The binder covered a patch of helices, strands and connecting loops on a helix-turn-helix type 11 domain-containing protein from Ligilactobacillus agilis. It was an antibody Fv, numbered sequentially along each chain. Nothing was measured: all structures and outcomes were computed predictions.

Target: MEEEFITILPATVRYNRDLKPNEKVLYSELLIKSYPLGYCEINNRELATSFHVTRQSISGWLSDLVRAGYIEIKVKITDPKLGRIERKIYPLVSAETRQALSKLYAEG

Starting design: VH: QITLKESGPTLVKPTQTLTLTCSFSGFGSGISGISAGWIRQPPGKALEWLALIYSTDEKDHTTSLKTRLTISKDTSKNQVVLTMTNMDPVDTATYYCARALISAVDDVVYFDIWGQGTTVTVSS VL: ELVLTQPPSVSAAPGQKVTISCSGSSSNLRYFSVSWYQQLPGTAPKLLIYDNNKRPSGIPDRFSGSKSGTSATLGITGLQTGDEADYYCGTDDDSSDDPVFGGGTELTVL

The predicted pose of the binder on its target:
Amino acid sequence: MEEEFITILPATVRYNRDLKPNEKVLYSELLIKSYPLGYCEINNRELATSFHVTRQSISGWLSDLVRAGYIEIKVKITDPKLGRIERKIYPLVSAETRQALSKLYAEG
Amino acid sequence: QITLKESGPTLVKPTQTLTLTCSFSGFGSGISGISAGWIRQPPGKALEWLALIYSTDEKDHTTSLKTRLTISKDTSKNQVVLTMTNMDPVDTATYYCARALISAVDDVVYFDIWGQGTTVTVSS
Amino acid sequence: ELVLTQPPSVSAAPGQKVTISCSGSSSNLRYFSVSWYQQLPGTAPKLLIYDNNKRPSGIPDRFSGSKSGTSATLGITGLQTGDEADYYCGTDDDSSDDPVFGGGTELTVL
């Protein structure tokens, strides 16, 4: 997203040896896309396009981030007649990270 | 209460163009927000996905038939239309339309409401 | 291109349990969810399972789904003669993003 060209990669994620580099980048992207609501609704096809990778790569990276405790994913049926289902991705953030995002969003 | 019904010719000749229509009933607000697909089944054989139209009006077609297939949605008539050019006897099958849902977990497509199917025979 | 392999046929007696497997590439099924469809003779397919293990409204809990690694499994307990049908798995092809169906499994209740 062009208006969000700056984001944050917190040290607790940045230095985690068990995460792939692209999983760290994905986490930081989810951070800025989730502010201010604390979640985003971006789907795997959109992420795959943005990262120039397959949906399989995105699915694997999200799964690794969930397992590592950096994000939570919640799914809800909102309109059974239209078959509308919503997914919300919640990055789990520290107070310091949330404050830094607040400053970045207000200036950007 | 939501139902789908396929309509179109049951017999076509080789090289002709097939047009099938899927009519949706029981949608009080219409079909502009739905995704739908076409699947065929040759006699005694497996299901084969052909084409998909998303709620956003994006379209996908099976790679092997991409140049022969067109899918469209007419929201004023609550219909989804499949056109398949240059029909051949190997295209003899039962053709189904179905509402497509997109998994919120991984974007995988699945089909939860199907029409009864229409059998199309391609013969000289 | 993804190929989903199912056994051509399975059989079991009324009241028993049967399982039907669906195998594909390890990368594909590890990360992509599987759906299952029942096709009774002379009828359209009907969705039984989505998201690996979820049942739509109206599907009894004797139908179950699971996925492990490169394989997905449909389980049917309390088998009834009315369960005689063809069963198909489905998912997306990782390379093309296209929906793909398995080759189908004919269930016979003896």

Initially, heavy-chain CDR-H3 reached target N44, R55 and R87. Light-chain aspartates paired with target R45 and R55, and light-chain aromatics lay against the helix around target Q56.

Candidate 1 combined heavy-chain T56S/D107Q/V108T with light-chain D97Y. Heavy-chain D107 had hydrogen-bonded to the backbone of target N44 and R45, while light-chain D97 formed salt bridges with target R45 and R55. Relative to the start, predicted binding was far worse. No reliable pose emerged, possibly because two negative charges had left an arginine-rich site.

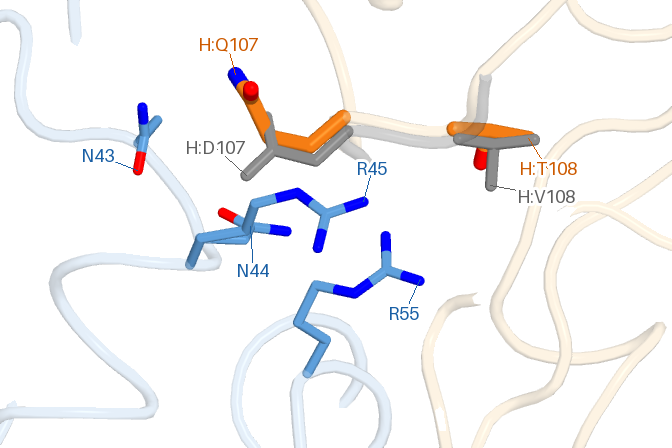
Heavy-chain D107Q/V108T laid onto the earlier pose near target N43, N44, R45 and R55, with old side chains gray, new ones orange and target residues blue. Only one of the repeated predictions is pictured each time, with dashes for its possible hydrogen bonds; the text follows the consensus of the predictions, so the two can differ.

Candidate 2 carried heavy-chain I34V/D106S/D107E. Heavy-chain I34 had grazed target L82, D106 had bonded through its backbone to target R55, and D107 had rested against target N43 and N44. Under these replacements, predicted affinity rose sharply, and all were kept. Heavy-chain E107 gained a salt bridge with target R87, plausibly through its longer reach, and heavy-chain V34 and V105 settled against target L82 and L62, respectively. No single replacement could be credited.

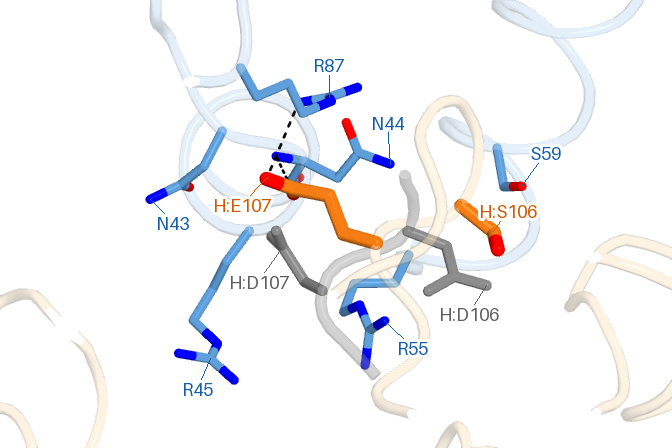
Heavy-chain D106S/D107E with target N43, N44, R45, R55, S59 and R87.

Candidate 3 joined heavy-chain F27L/S32F/V105L to light-chain F32L. Heavy-chain V105 had touched target L62 and S63, and light-chain F32 had covered target R55, Q56 and S59. With these present, the binder's hold was predicted to loosen greatly. Its placement became uncertain, perhaps because leucine matched neither the compact valine nor the flat ring against this helix.

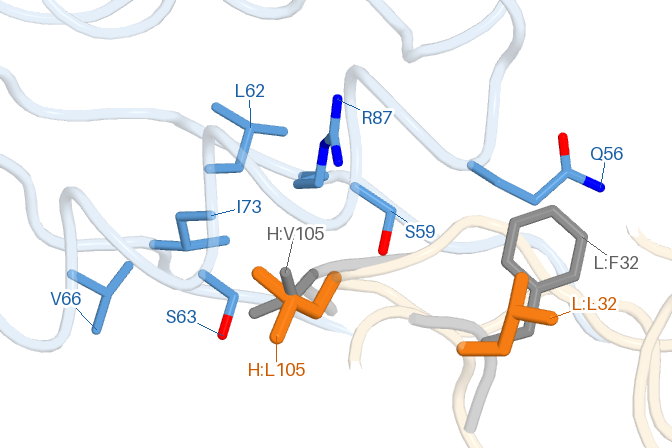
Heavy-chain V105L and light-chain F32L near target Q56, S59, L62 and S63.

Candidate 4 introduced heavy-chain L101N/S103D/V105I. Heavy-chain L101 had contacted target I77 and I85, S103 had no steady partner, and V105 lay against the target helix. The variant showed better predicted binding and became the best design so far. Heavy-chain N101 still touched target I85, I105 kept the valine's contacts, and S106 gained a backbone hydrogen bond to target N44. Isoleucine may have suited the helix by adding bulk while keeping valine's branching near the backbone.

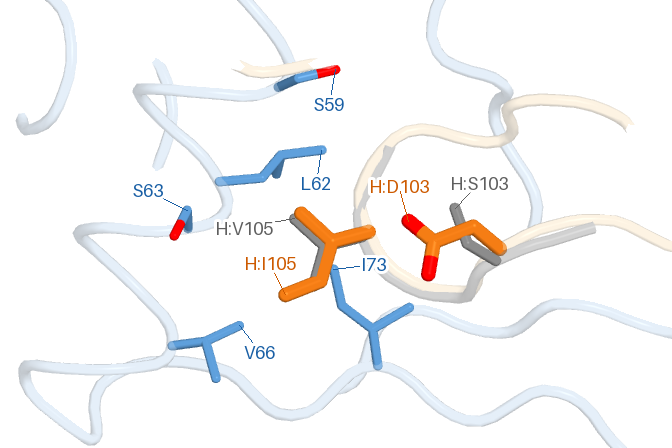
Heavy-chain S103D/V105I with target S59, L62, S63, V66 and I73.

Candidate 5 restored starting residues through heavy-chain N101L/D103S/S106D. Heavy-chain N101 had touched target I85, and the S106 backbone had bonded to target N44 and R55. Against the best design so far, it was predicted to bind far worse. No dependable pose was available to explain the drop.

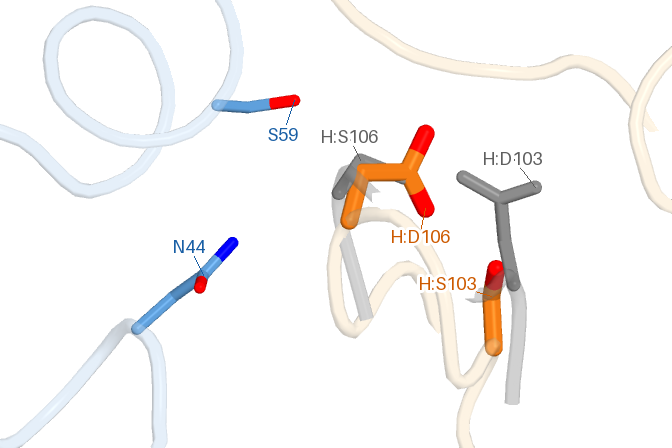
Heavy-chain D103S/S106D with target N44 and S59.

Candidate 6 paired heavy-chain G33I/S106H with light-chain Y31L. Heavy-chain G33 had skimmed target R84 and I85, and light-chain Y31 had lain across target Q56, S59 and G60. Under these replacements, computed affinity fell steeply. The complex was poorly defined; crowding at two small residues or loss of the ring could have been responsible.

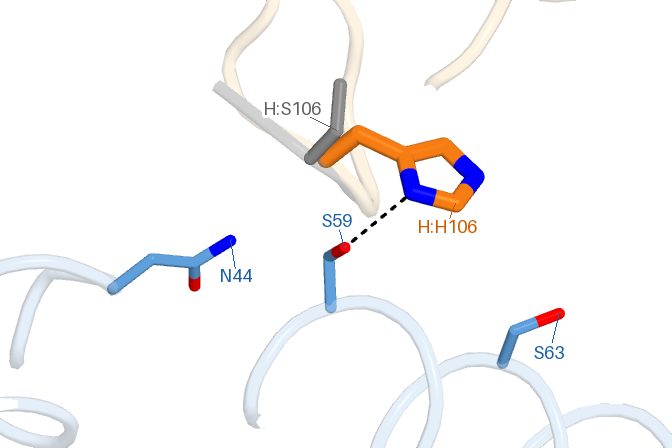
Heavy-chain S106H with target N44, S59 and S63.

Candidate 7 carried heavy-chain G26D/G33K/S106Y. The glycines had lightly touched target K81, R84 and I85, while the serine sat by target N44. With this set in place, the modelled hold loosened greatly, leaving no trustworthy pose. Added bulk was again a possible cause, as was a lysine near positively charged target R84.

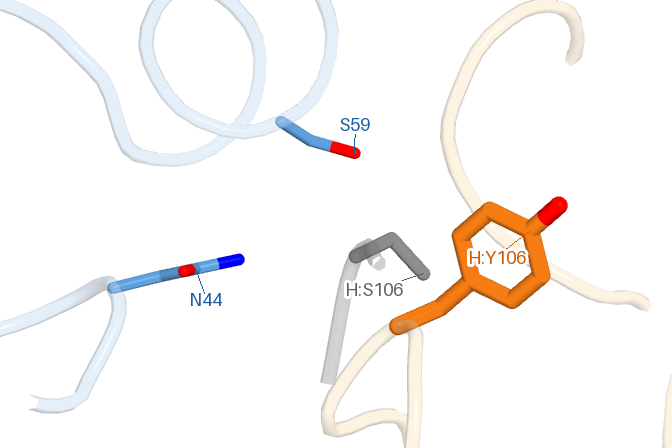
Heavy-chain S106Y with target N44 and S59.

Candidate 8 combined heavy-chain E107Q with light-chain F32L/D97Y. The glutamate had paired with target R87, the aspartate with target R45 and R55, and the phenylalanine had covered the helix. The variant showed much poorer predicted binding. It could not be placed reliably, plausibly because neutral side chains could not sustain those salt bridges.

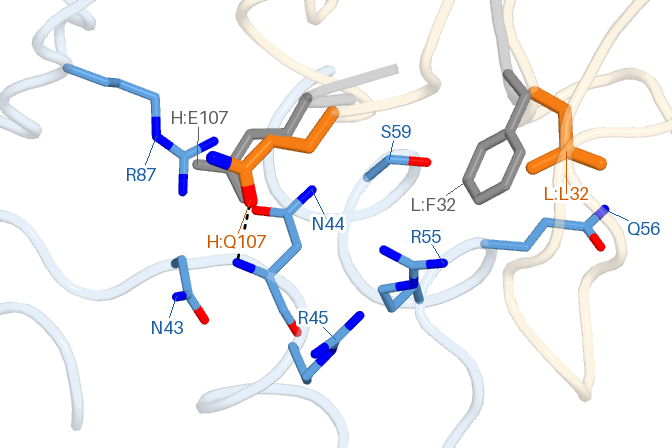
Heavy-chain E107Q and light-chain F32L near target N44, R55, Q56 and R87.

Candidate 9 introduced heavy-chain G30H/R99I/E107Y. Heavy-chain G30 had grazed target L82, R99 had bonded to that residue's backbone, and E107 had paired with target R87. Relative to the best design so far, it was expected to bind worse. Heavy-chain Y107 still lay against target N43, N44 and R87 but made no salt bridge, and heavy-chain I99 had no steady contact. Packing alone apparently did not make up for the lost polar bonds.

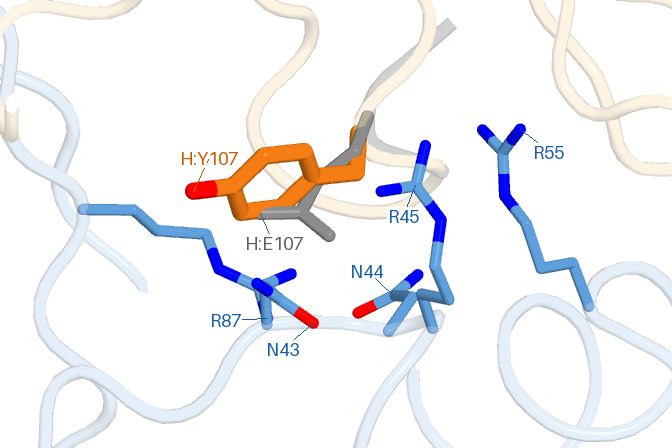
Heavy-chain E107Y with target N43, N44, R45, R55 and R87.

Candidate 10 joined heavy-chain N101L/S106D to light-chain Y31K. The old residues had met target I85, N44 and Q56, respectively. Under these replacements, predicted affinity dropped sharply. No credible pose remained, though a flexible, charged lysine was plausibly a poor substitute for a ring lying over target G60.

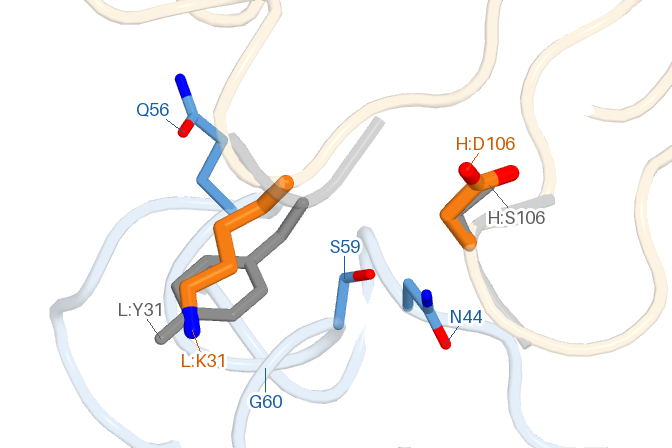
Light-chain Y31K and heavy-chain S106D with target N44, Q56, S59 and G60.

Candidate 11 combined heavy-chain N101I/S106D with light-chain Y31L/D92E. Besides those same contacts, it involved the salt bridge between light-chain D92 and target R55. With these present, the hold was predicted to weaken greatly. The pose was unresolved, so the effect of the longer acid could not be read.

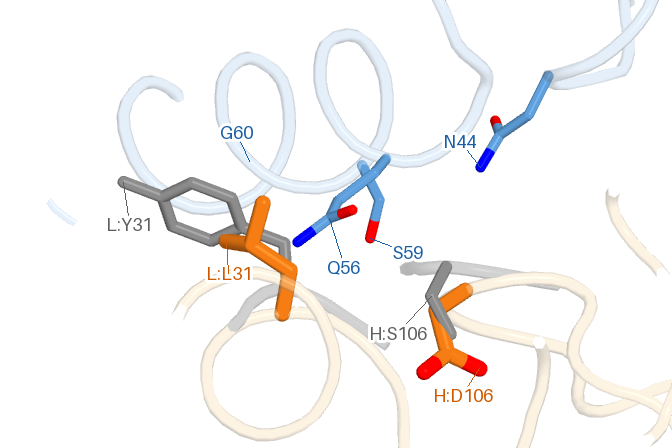
Light-chain Y31L and heavy-chain S106D with target N44, Q56, S59 and G60.

Candidate 12 paired heavy-chain I31V/S35D/Y54W with light-chain S33G. Heavy-chain Y54 had brushed target R45, and the others had no steady contact. The variant showed better predicted binding, and all its replacements were carried forward. Heavy-chain D35 and W54 both pressed against target I85, with D35 also hydrogen-bonding to its backbone, while heavy-chain G33 and S55 engaged target R84. Fuller coverage of this strand seemingly outweighed losing the salt bridge from heavy-chain E58 to target R45 and the bond from heavy-chain S106 to target N44.

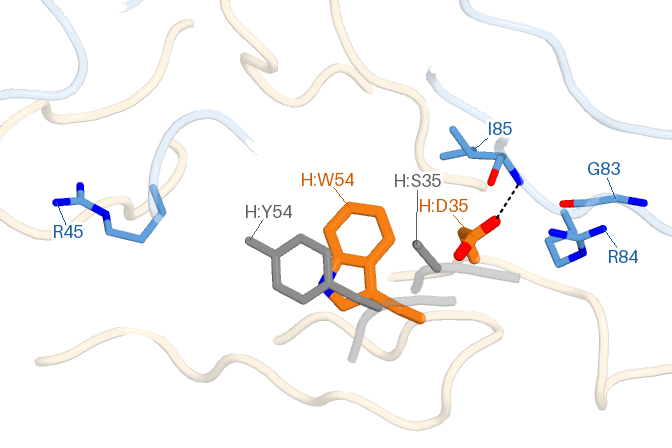
Heavy-chain S35D/Y54W with target R45, G83, R84 and I85.

Candidate 13 carried heavy-chain G28E/A104Y and light-chain Y31L. The old residues had bonded through their backbones to target K81, R87 and Q56, respectively. Compared with the best design so far, predicted binding was far worse. Heavy-chain Y104 reached target I73 and V75, but heavy-chain D35 lost target I85 and heavy-chain I102 lost target V75. The new ring may have displaced its neighbours.

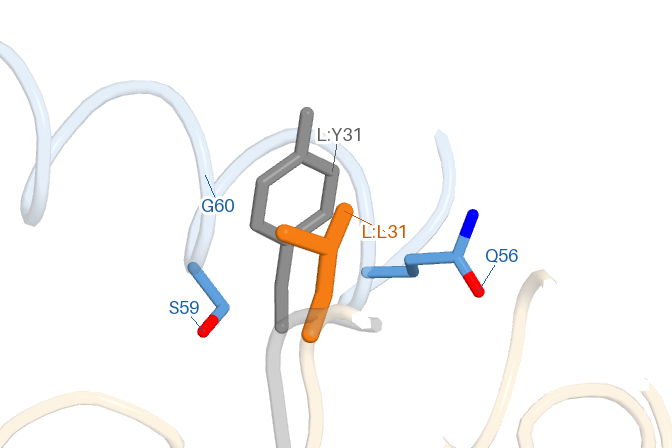
Light-chain Y31L with target Q56, S59 and G60.

Candidate 14 joined heavy-chain G28P/D35T/S106D to light-chain N28S. The old residues had hydrogen-bonded to target K81, I85, R55 and Q56, respectively. Under these replacements, computed affinity fell steeply. Heavy-chain D106 gained a bond to target S59, but the bonds from the other three positions disappeared, along with contacts to target R84. Proline, rigid and lacking an amide hydrogen, may have disturbed CDR-H1.

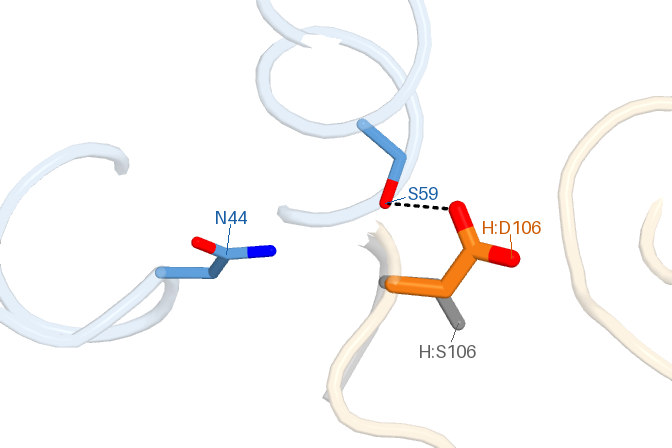
Heavy-chain S106D with target N44 and S59.

The overall best was candidate 12, predicted to bind far better than the start, with a confidently modelled interface. It carried heavy-chain I31V/I34V/S35D/Y54W/L101N/S103D/V105I/D106S/D107E and light-chain S33G.

Final design: VH: QITLKESGPTLVKPTQTLTLTCSFSGFGSGVSGVDAGWIRQPPGKALEWLALIWSTDEKDHTTSLKTRLTISKDTSKNQVVLTMTNMDPVDTATYYCARANIDAISEVVYFDIWGQGTTVTVSS VL: ELVLTQPPSVSAAPGQKVTISCSGSSSNLRYFGVSWYQQLPGTAPKLLIYDNNKRPSGIPDRFSGSKSGTSATLGITGLQTGDEADYYCGTDDDSSDDPVFGGGTELTVL

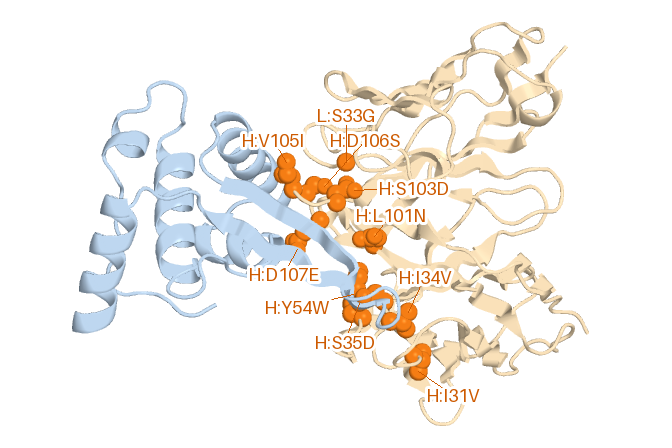
The final complex, with the target pale blue, the binder pale orange and side chains that differed from the start as orange spheres.

The predictions favored acids facing the target's arginines: heavy-chain E107 at target R87, light-chain D92 at target R55, and light-chain D97 at target R45 and R55. Along the target helix, they favored aromatic light-chain Y31 and F32, branched heavy-chain I105 and small heavy-chain S106. Around target K81 to I85, they favored heavy-chain D35, W54 and I102 for side-chain contact, with heavy-chain G28 and G33 supplying backbone bonds. They disfavored neutralizing the paired acids, removing the light-chain rings, enlarging those glycines, or putting aspartate or a bulky ring at heavy-chain 106. Because replacements always came in groups, each preference remained an inference.